User: The target is a putative angiotensin-converting enzyme 2 from Pentapetalae, possibly just one domain. How does the starting design, an 85-residue minibinder, sit on it?

Target: MGEPSSSSSSSSASYIHMVQHLIEKCLIFHMTKEECMEALSKHANIKPVITSTVWKELEKENKEFFEAYAKSKSKDERMSEEETNQMLQKIISDSSKGSTND

Starting design: SFELIRMFLTDAASRAARVADPEKKAELEKILEQLSDPNLTEKELKKIITSFLKIYPNFDTSGFSADERSLLRIYSELMKHYLAQ

Folding the sequences together gives this model.
């Protein structure tokens, strides 16, 4: 029984990659980490600790991007909380339809 | 939740066992066997997490892909948070 456990076949890895994908969508919409944590909790039933942990790992791997992101975010480019939640709900719904790029 | 952390630990231990030296591999395979118990309790899961986290900090990660190193760091942090509950 030589089960080939490729790194991309685990349900656990797929779950983390889904959270990464959702965070990337939040970044496109100029959301802060806290806004992303709240939205994914409310609309995707993802515990905030999971979102924050994955976000921190993305920051570690992409320091230059997140430094520029933090600088850009301090400029007045925020969406309203309501608009952000509505967009996330649409993104999460669209992602759950099996539109997969692993 | 319990099942999600169980999944994370199972994947972490499985990936670590593929690249571990024989001594650590034996410990990781024992952890995998314990995780497969259909009657696993949360108290038992937390003990297994503790055992894994004692192995992981001294683990040579050079055998992992970049994605696997990132996954293992994420899994480890989530398991630490779970223990703090």
């Amino acid at each position: 029984m030589g089960e080939p456990s490729s790194s991309s076949s685990s349900s656990s890895a797929s779950y983390i990659h889904m959270v990464q994908h959702l965070i990337e969508k939040c970044l496109i919409f100029h959301m802060t980490k806290e806004e992303c944590m709240e939205a994914l909790s409310k609309h995707a039933n993802i515990k905030p600790v999971i979102t924050s942990t994955v976000w921190k790992e993305l920051e570690k791997e992409n320091k230059e991007f997140f430094e520029a992101y933090a600088k850009s975010k301090s400029k007045d480019e925020r969406m309203s909380e309501e608009e952000t939640n509505q967009m996330l709900q649409k993104i999460i719904s669209d992602s759950s339809k099996g539109s997969t790029n692993d | 939740s319990f099942e999600l952390i169980r999944m994370f630990l199972t994947d972490a231990a499985s990936r670590a066992a593929r690249v571990a030296d024989p001594e650590k591999k034996a410990e990781l395979e024992k952890i995998l066997e314990q995780l497969s118990d259909p009657n696993l309790t949360e108290k038992e899961l937390k003990k297994i997490i503790t055992s894994f986290l004692k192995i992981y900090p001294n683990f040579d990660t050079s055998g992992f892909s970049a994605d696997e190193r990132s996954l293992l760091r994420i899994y480890s942090e989530l398991m630490k948070h779970y223990l703090a509950q």

Model: It binds through helices 1 and 4 in the model. On helix 1, L4, M7 and F8 cover the target's S11, S12, Y15 and I16, while D11 and R15 reach a serine-rich loop. On helix 4, L71, I74, L78 and H81 line a largely nonpolar patch including target I16, V49, I50 and V54. Binder D67, S70, R73 and Y75 add polar contacts. All structures and outcomes here are computed predictions, not measurements.

User: Binder L4 rests against target Y15, while S36 has no lasting contact. Does L4→Q/S36→A loosen the hold?

Model: Yes, the predicted hold is reduced, so the start remains the incumbent, or best design so far. Q4 hydrogen-bonds to Y15, but binder M7 stops packing against target S11 and S12. Lost nonpolar contact may be responsible, though the substitutions aren't separated here.

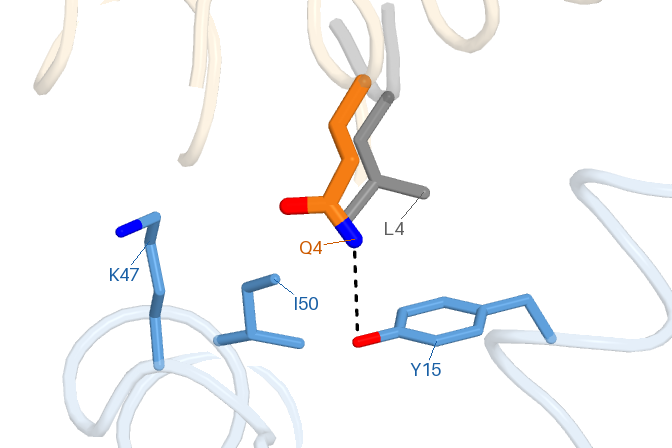
L4→Q beside target Y15, K47 and I50, with the old side chain gray, the new one orange and target residues blue. Throughout, dashed lines are the polar contacts of just the one model drawn; the text counts only contacts that most of the models share.

User: Binder D67 hydrogen-bonds to target H17, and E27 is off the interface. Does E27→M/D67→E reduce affinity?

Model: Yes, predicted affinity falls. E67 keeps the bond and M27 makes no contact, so the interface offers no explanation.

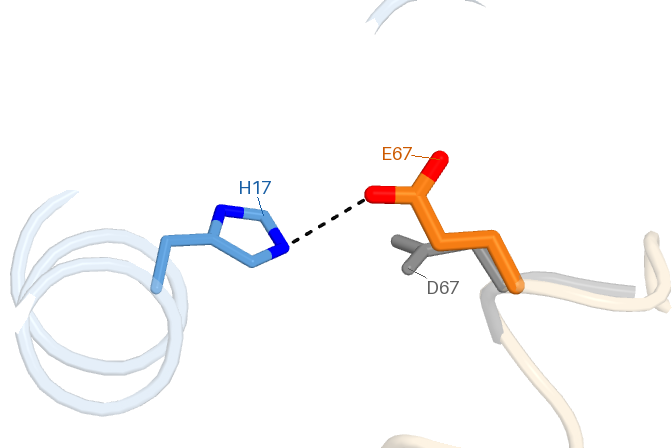
D67→E near target H17, with the old binder overlaid on the new pose.

User: Binder S1 grazes target K47, and R15 hydrogen-bonds to target S7's backbone. Does S1→Y/R15→D weaken or strengthen the association?

Model: It is predicted to weaken it. Y1 settles against target K47, V49 and I50, but D15 leaves the loop, and binder Y75 loses its hydrogen bond to target S12. Those losses may outweigh the added packing.

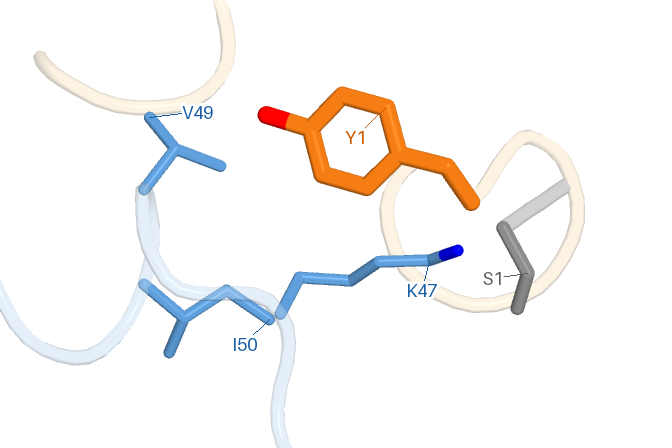
S1→Y beside target K47, V49 and I50.

User: What is the expected outcome of D67→E alone, at the bond to target H17?

Model: Probably unchanged binding, and the incumbent stays. The longer acid only brushes H17, and binder R73 loses its salt bridge to target E61, apparently at little cost.

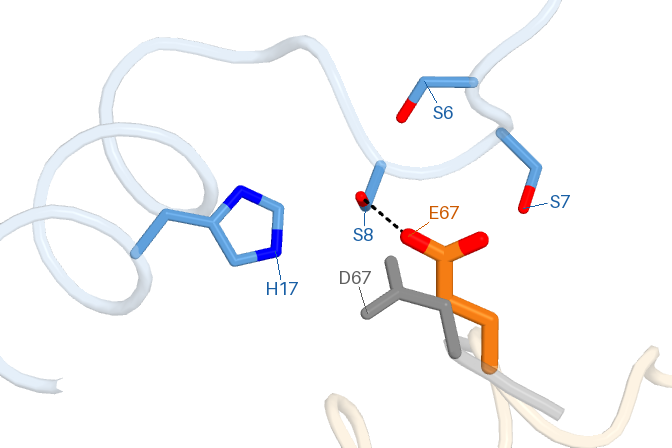
D67→E with target H17 and S6 to S8.

User: P57, in binder helix 3, has no steady target contact. Does P57→K loosen the hold?

Model: No, the predicted hold becomes firmer, and this variant becomes the incumbent. K57 makes no contact either. Proline lacks the backbone NH that helices use for hydrogen bonding, so replacing it may steady the binder's fold.

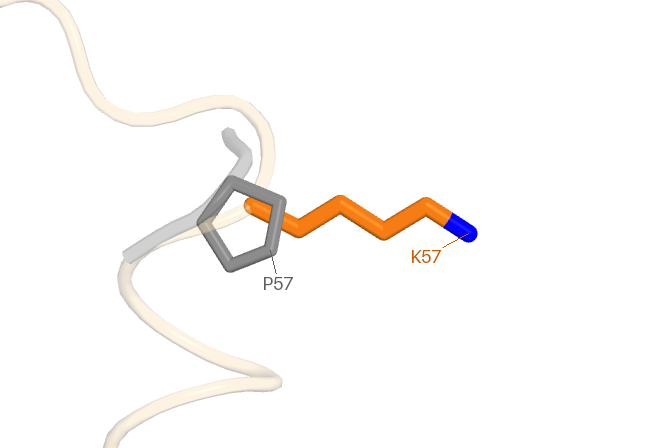
P57→K, with no target residue close enough to draw.

User: Binder R15 now lies against target S8 and bonds to its backbone, while R18 has no contact. Does R15→I/R18→N reduce affinity?

Model: Yes, modelled affinity drops. Neither new residue engages the target. Isoleucine lacks arginine's reach and hydrogen-bond donors, a plausible cause, although N18 may contribute.

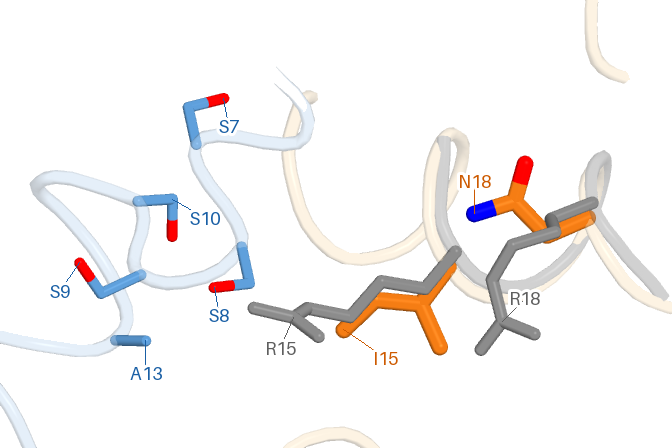
R15→I/R18→N near target S7 to S10 and A13.

User: Binder F8 nestles against target Y15 and I16, and S1 skims K47. Does S1→A/F8→L weaken or strengthen the association?

Model: It weakens it greatly in the prediction. A1 still skims K47, but L8 trades Y15 and I16 for target S12. Leucine probably cannot fill the ring's space, though it isn't tested alone.

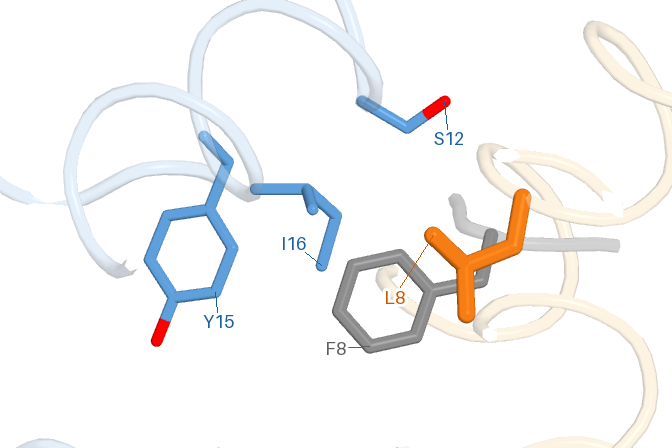
F8→L among target S12, Y15 and I16.

User: Binder L4 touches target Y15, and R73 forms salt bridges with target E57 and E61. What is expected of L4→K/R73→E?

Model: Probably much diminished binding, with no reliable placement on the target. E73 would face like charges and K4 would put a charge against an aromatic ring, so either could be responsible.

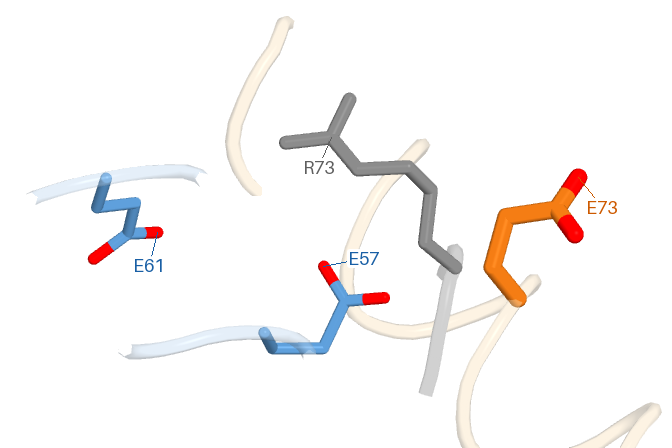
R73→E with target E57 and E61.

User: Binder D67 still bonds to target H17. With K57 in place, does D67→E loosen the hold?

Model: Yes, the computed hold is reduced. E67 retains the bond, while binder R73 comes near target K60. That repulsion might contribute, but the cause is uncertain.

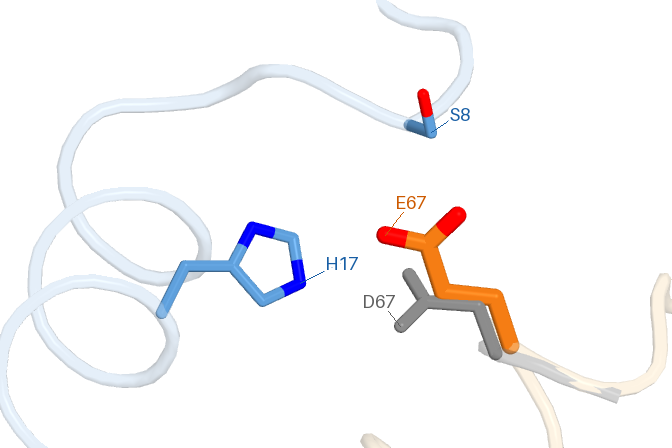
D67→E near target S8 and H17.

User: Binder R15 bonds to target S8's backbone, and L78 sits against target V49, I50 and T53. Does R15→F/L78→V reduce affinity?

Model: Yes, predicted affinity falls sharply, and no dependable binding arrangement emerges. Phenylalanine cannot supply that hydrogen bond, and the shorter valine may underfill the patch. Their shares can't be separated.

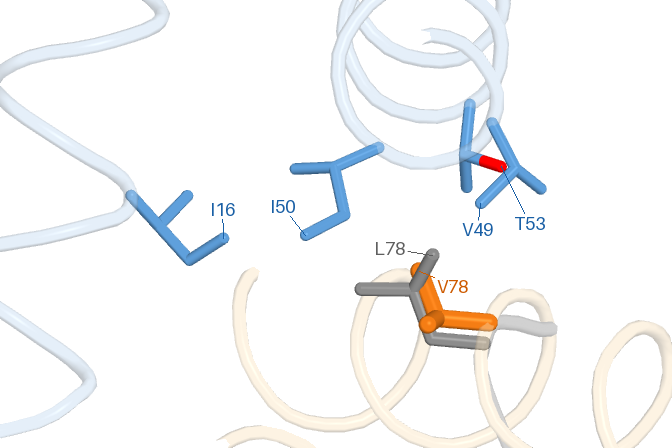
L78→V with target I16, V49, I50 and T53.

User: Does L4→Q alone, replacing the leucine against target Y15, weaken or strengthen the association?

Model: The prediction is that it weakens it. Q4 hydrogen-bonds to Y15, but contacts around target S12 rearrange: binder F8 and M7's backbone engage it, while M7's packing and Y75's hydrogen bond disappear. Leucine seems to seat helix 1 better than a polar side chain does.

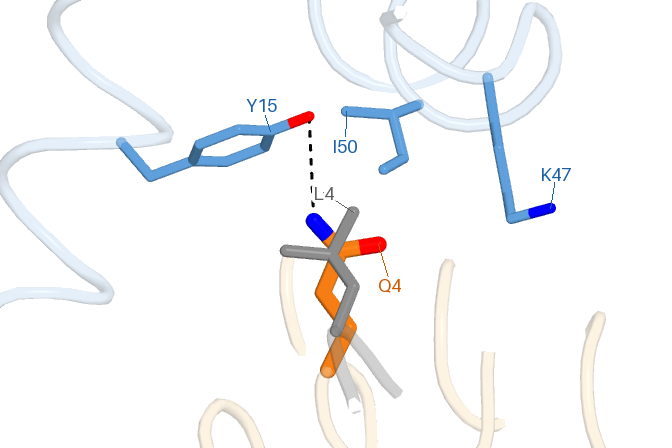
L4→Q near target Y15, K47 and I50.

User: Binder T61 lies in a loop off the interface, and D67 bonds to target H17. What is the expected outcome of T61→R/D67→E?

Model: Probably improved binding, and both substitutions join K57 in the new incumbent. E67 keeps the bond and R61 has no steady contact, so contacts don't explain the gain. Since D67→E alone did worse on this background, R61 seems to matter, by itself or through the pairing.

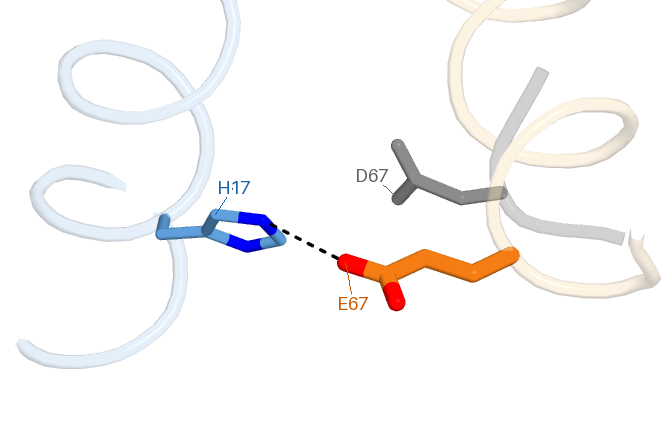
D67→E beside target H17.

User: Binder L4 still meets target Y15, and loop residue N58 makes no contact. Does L4→Q/N58→D loosen the hold?

Model: Yes, the modelled hold is reduced. D58 stays off the target and Q4 bonds to Y15. Binder M7's packing and Y75's bond at target S12 vanish again, which points toward Q4.

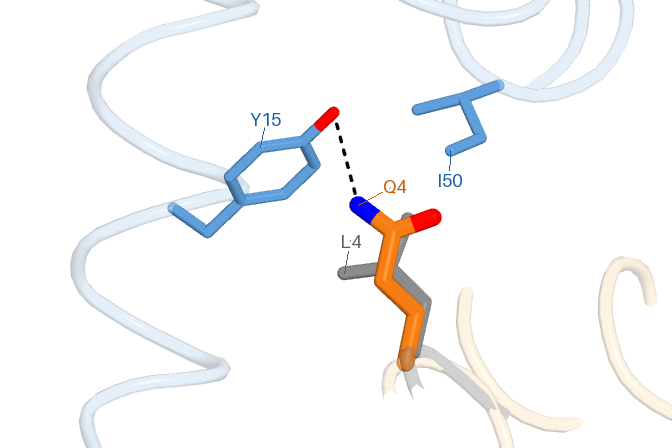
L4→Q with target Y15 and I50.

User: Does F8→W, enlarging the ring against target Y15 and I16, reduce affinity?

Model: Yes, by a large predicted margin. W8 keeps both neighbours and adds target S12 and I50. However, binder D11 loses its bond to S10, and Y75 and L78 lose packing against S12 and V49, respectively. The bulkier ring probably wedges other contacts apart.

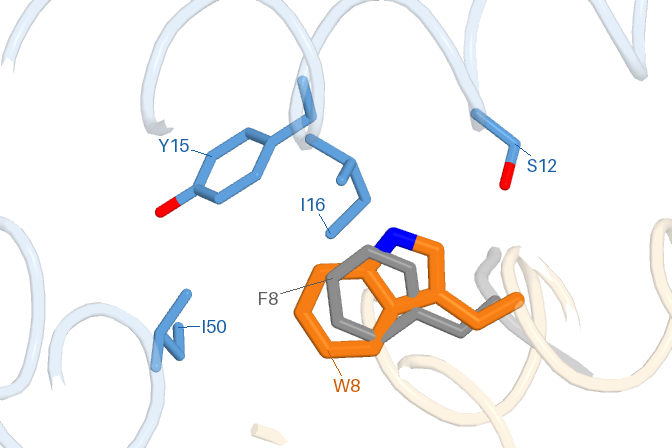
F8→W among target S12, Y15, I16 and I50.

User: K30, in binder helix 2, is off the interface, while L4 leans on target Y15. Does L4→Q/K30→S weaken or strengthen the association?

Model: It is expected to weaken it. S30 makes no contact, and Q4 bonds to Y15. Binder M7 stops packing against target S11 and S12, and Y75's bond to S12 goes, much as with Q4 alone.

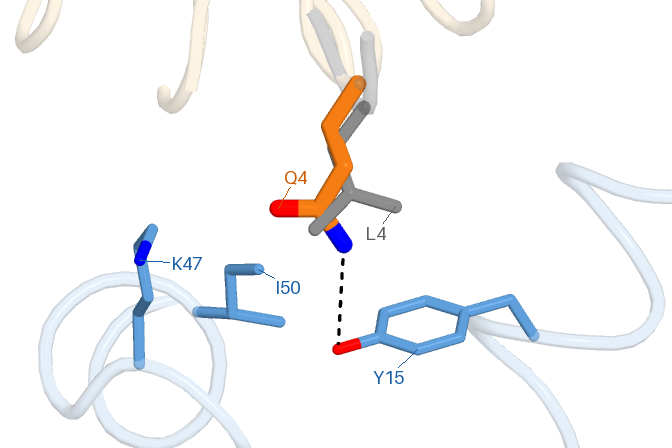
L4→Q beside target Y15, K47 and I50.

User: What is expected of L4→Q/E27→M, changing the leucine at target Y15 and a noncontacting glutamate?

Model: Probably greatly diminished binding. Q4 only grazes target Y15 and I50, and the same M7 and Y75 contacts disappear. M27 stays off the target but may add to the cost, since both variants carrying it fare worse.

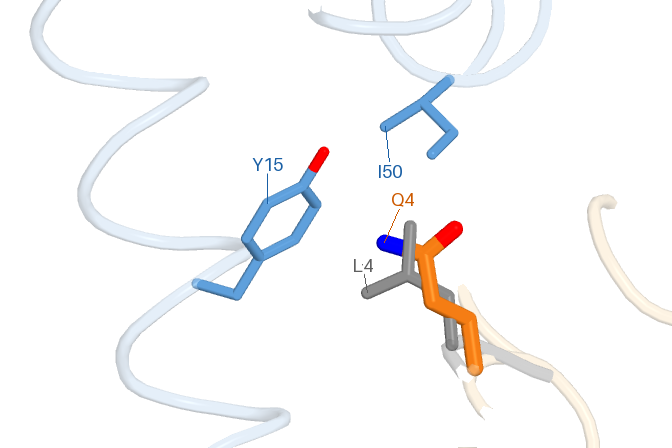
L4→Q near target Y15 and I50.

User: I55, in binder helix 3, has no lasting target contact. Does I55→V loosen the hold?

Model: No, the predicted hold is essentially unaffected, and the incumbent stays. V55 also makes no contact, and this small trim is apparently tolerated.

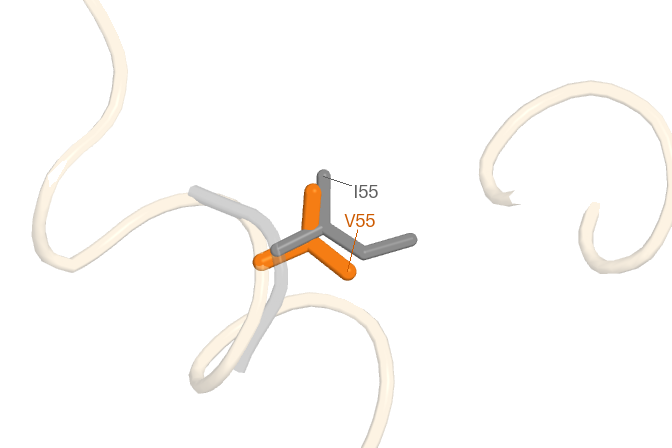
I55→V, with no target residue near enough to draw.

User: Which design is best overall?

Model: The one carrying P57→K/T61→R/D67→E. It has a confidently modelled interface and is predicted to bind far better than the start, although only position 67 of these touches the target.

Final design: SFELIRMFLTDAASRAARVADPEKKAELEKILEQLSDPNLTEKELKKIITSFLKIYKNFDRSGFSAEERSLLRIYSELMKHYLAQ

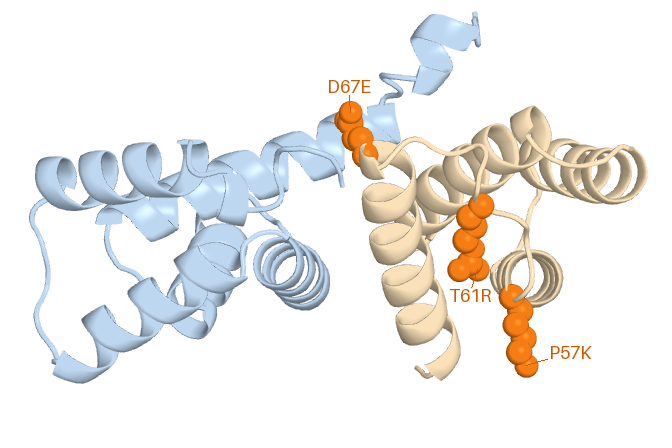
The whole final complex, with the target pale blue, the binder pale orange and the changed side chains as orange spheres.

User: What does this target want from a binder?

Model: The predictions favor a closely fitted nonpolar core, with binder L4 against target Y15 and F8 against Y15 and I16. L71, I74 and L78 cover the patch spanning target I16, V49, I50 and V54, though L71 and I74 are never varied.

Around that core, the best design keeps binder D11, R15 and Y75 hydrogen-bonded to the serine-rich stretch, an acid at 67 facing target H17, and S70 and a positive R73 by target E57 and E61. Support for R15, R73 and L78 comes only from paired substitutions. Away from the interface, the predictions favor lysine over proline in helix 3, and R61 together with E67.

They disfavor glutamine at binder position 4 and tryptophan at 8. Less certainly, they argue against shrinking 8 or 78, removing R15, or making 73 acidic. An added contact seems to be worth little when it displaces the ones around it.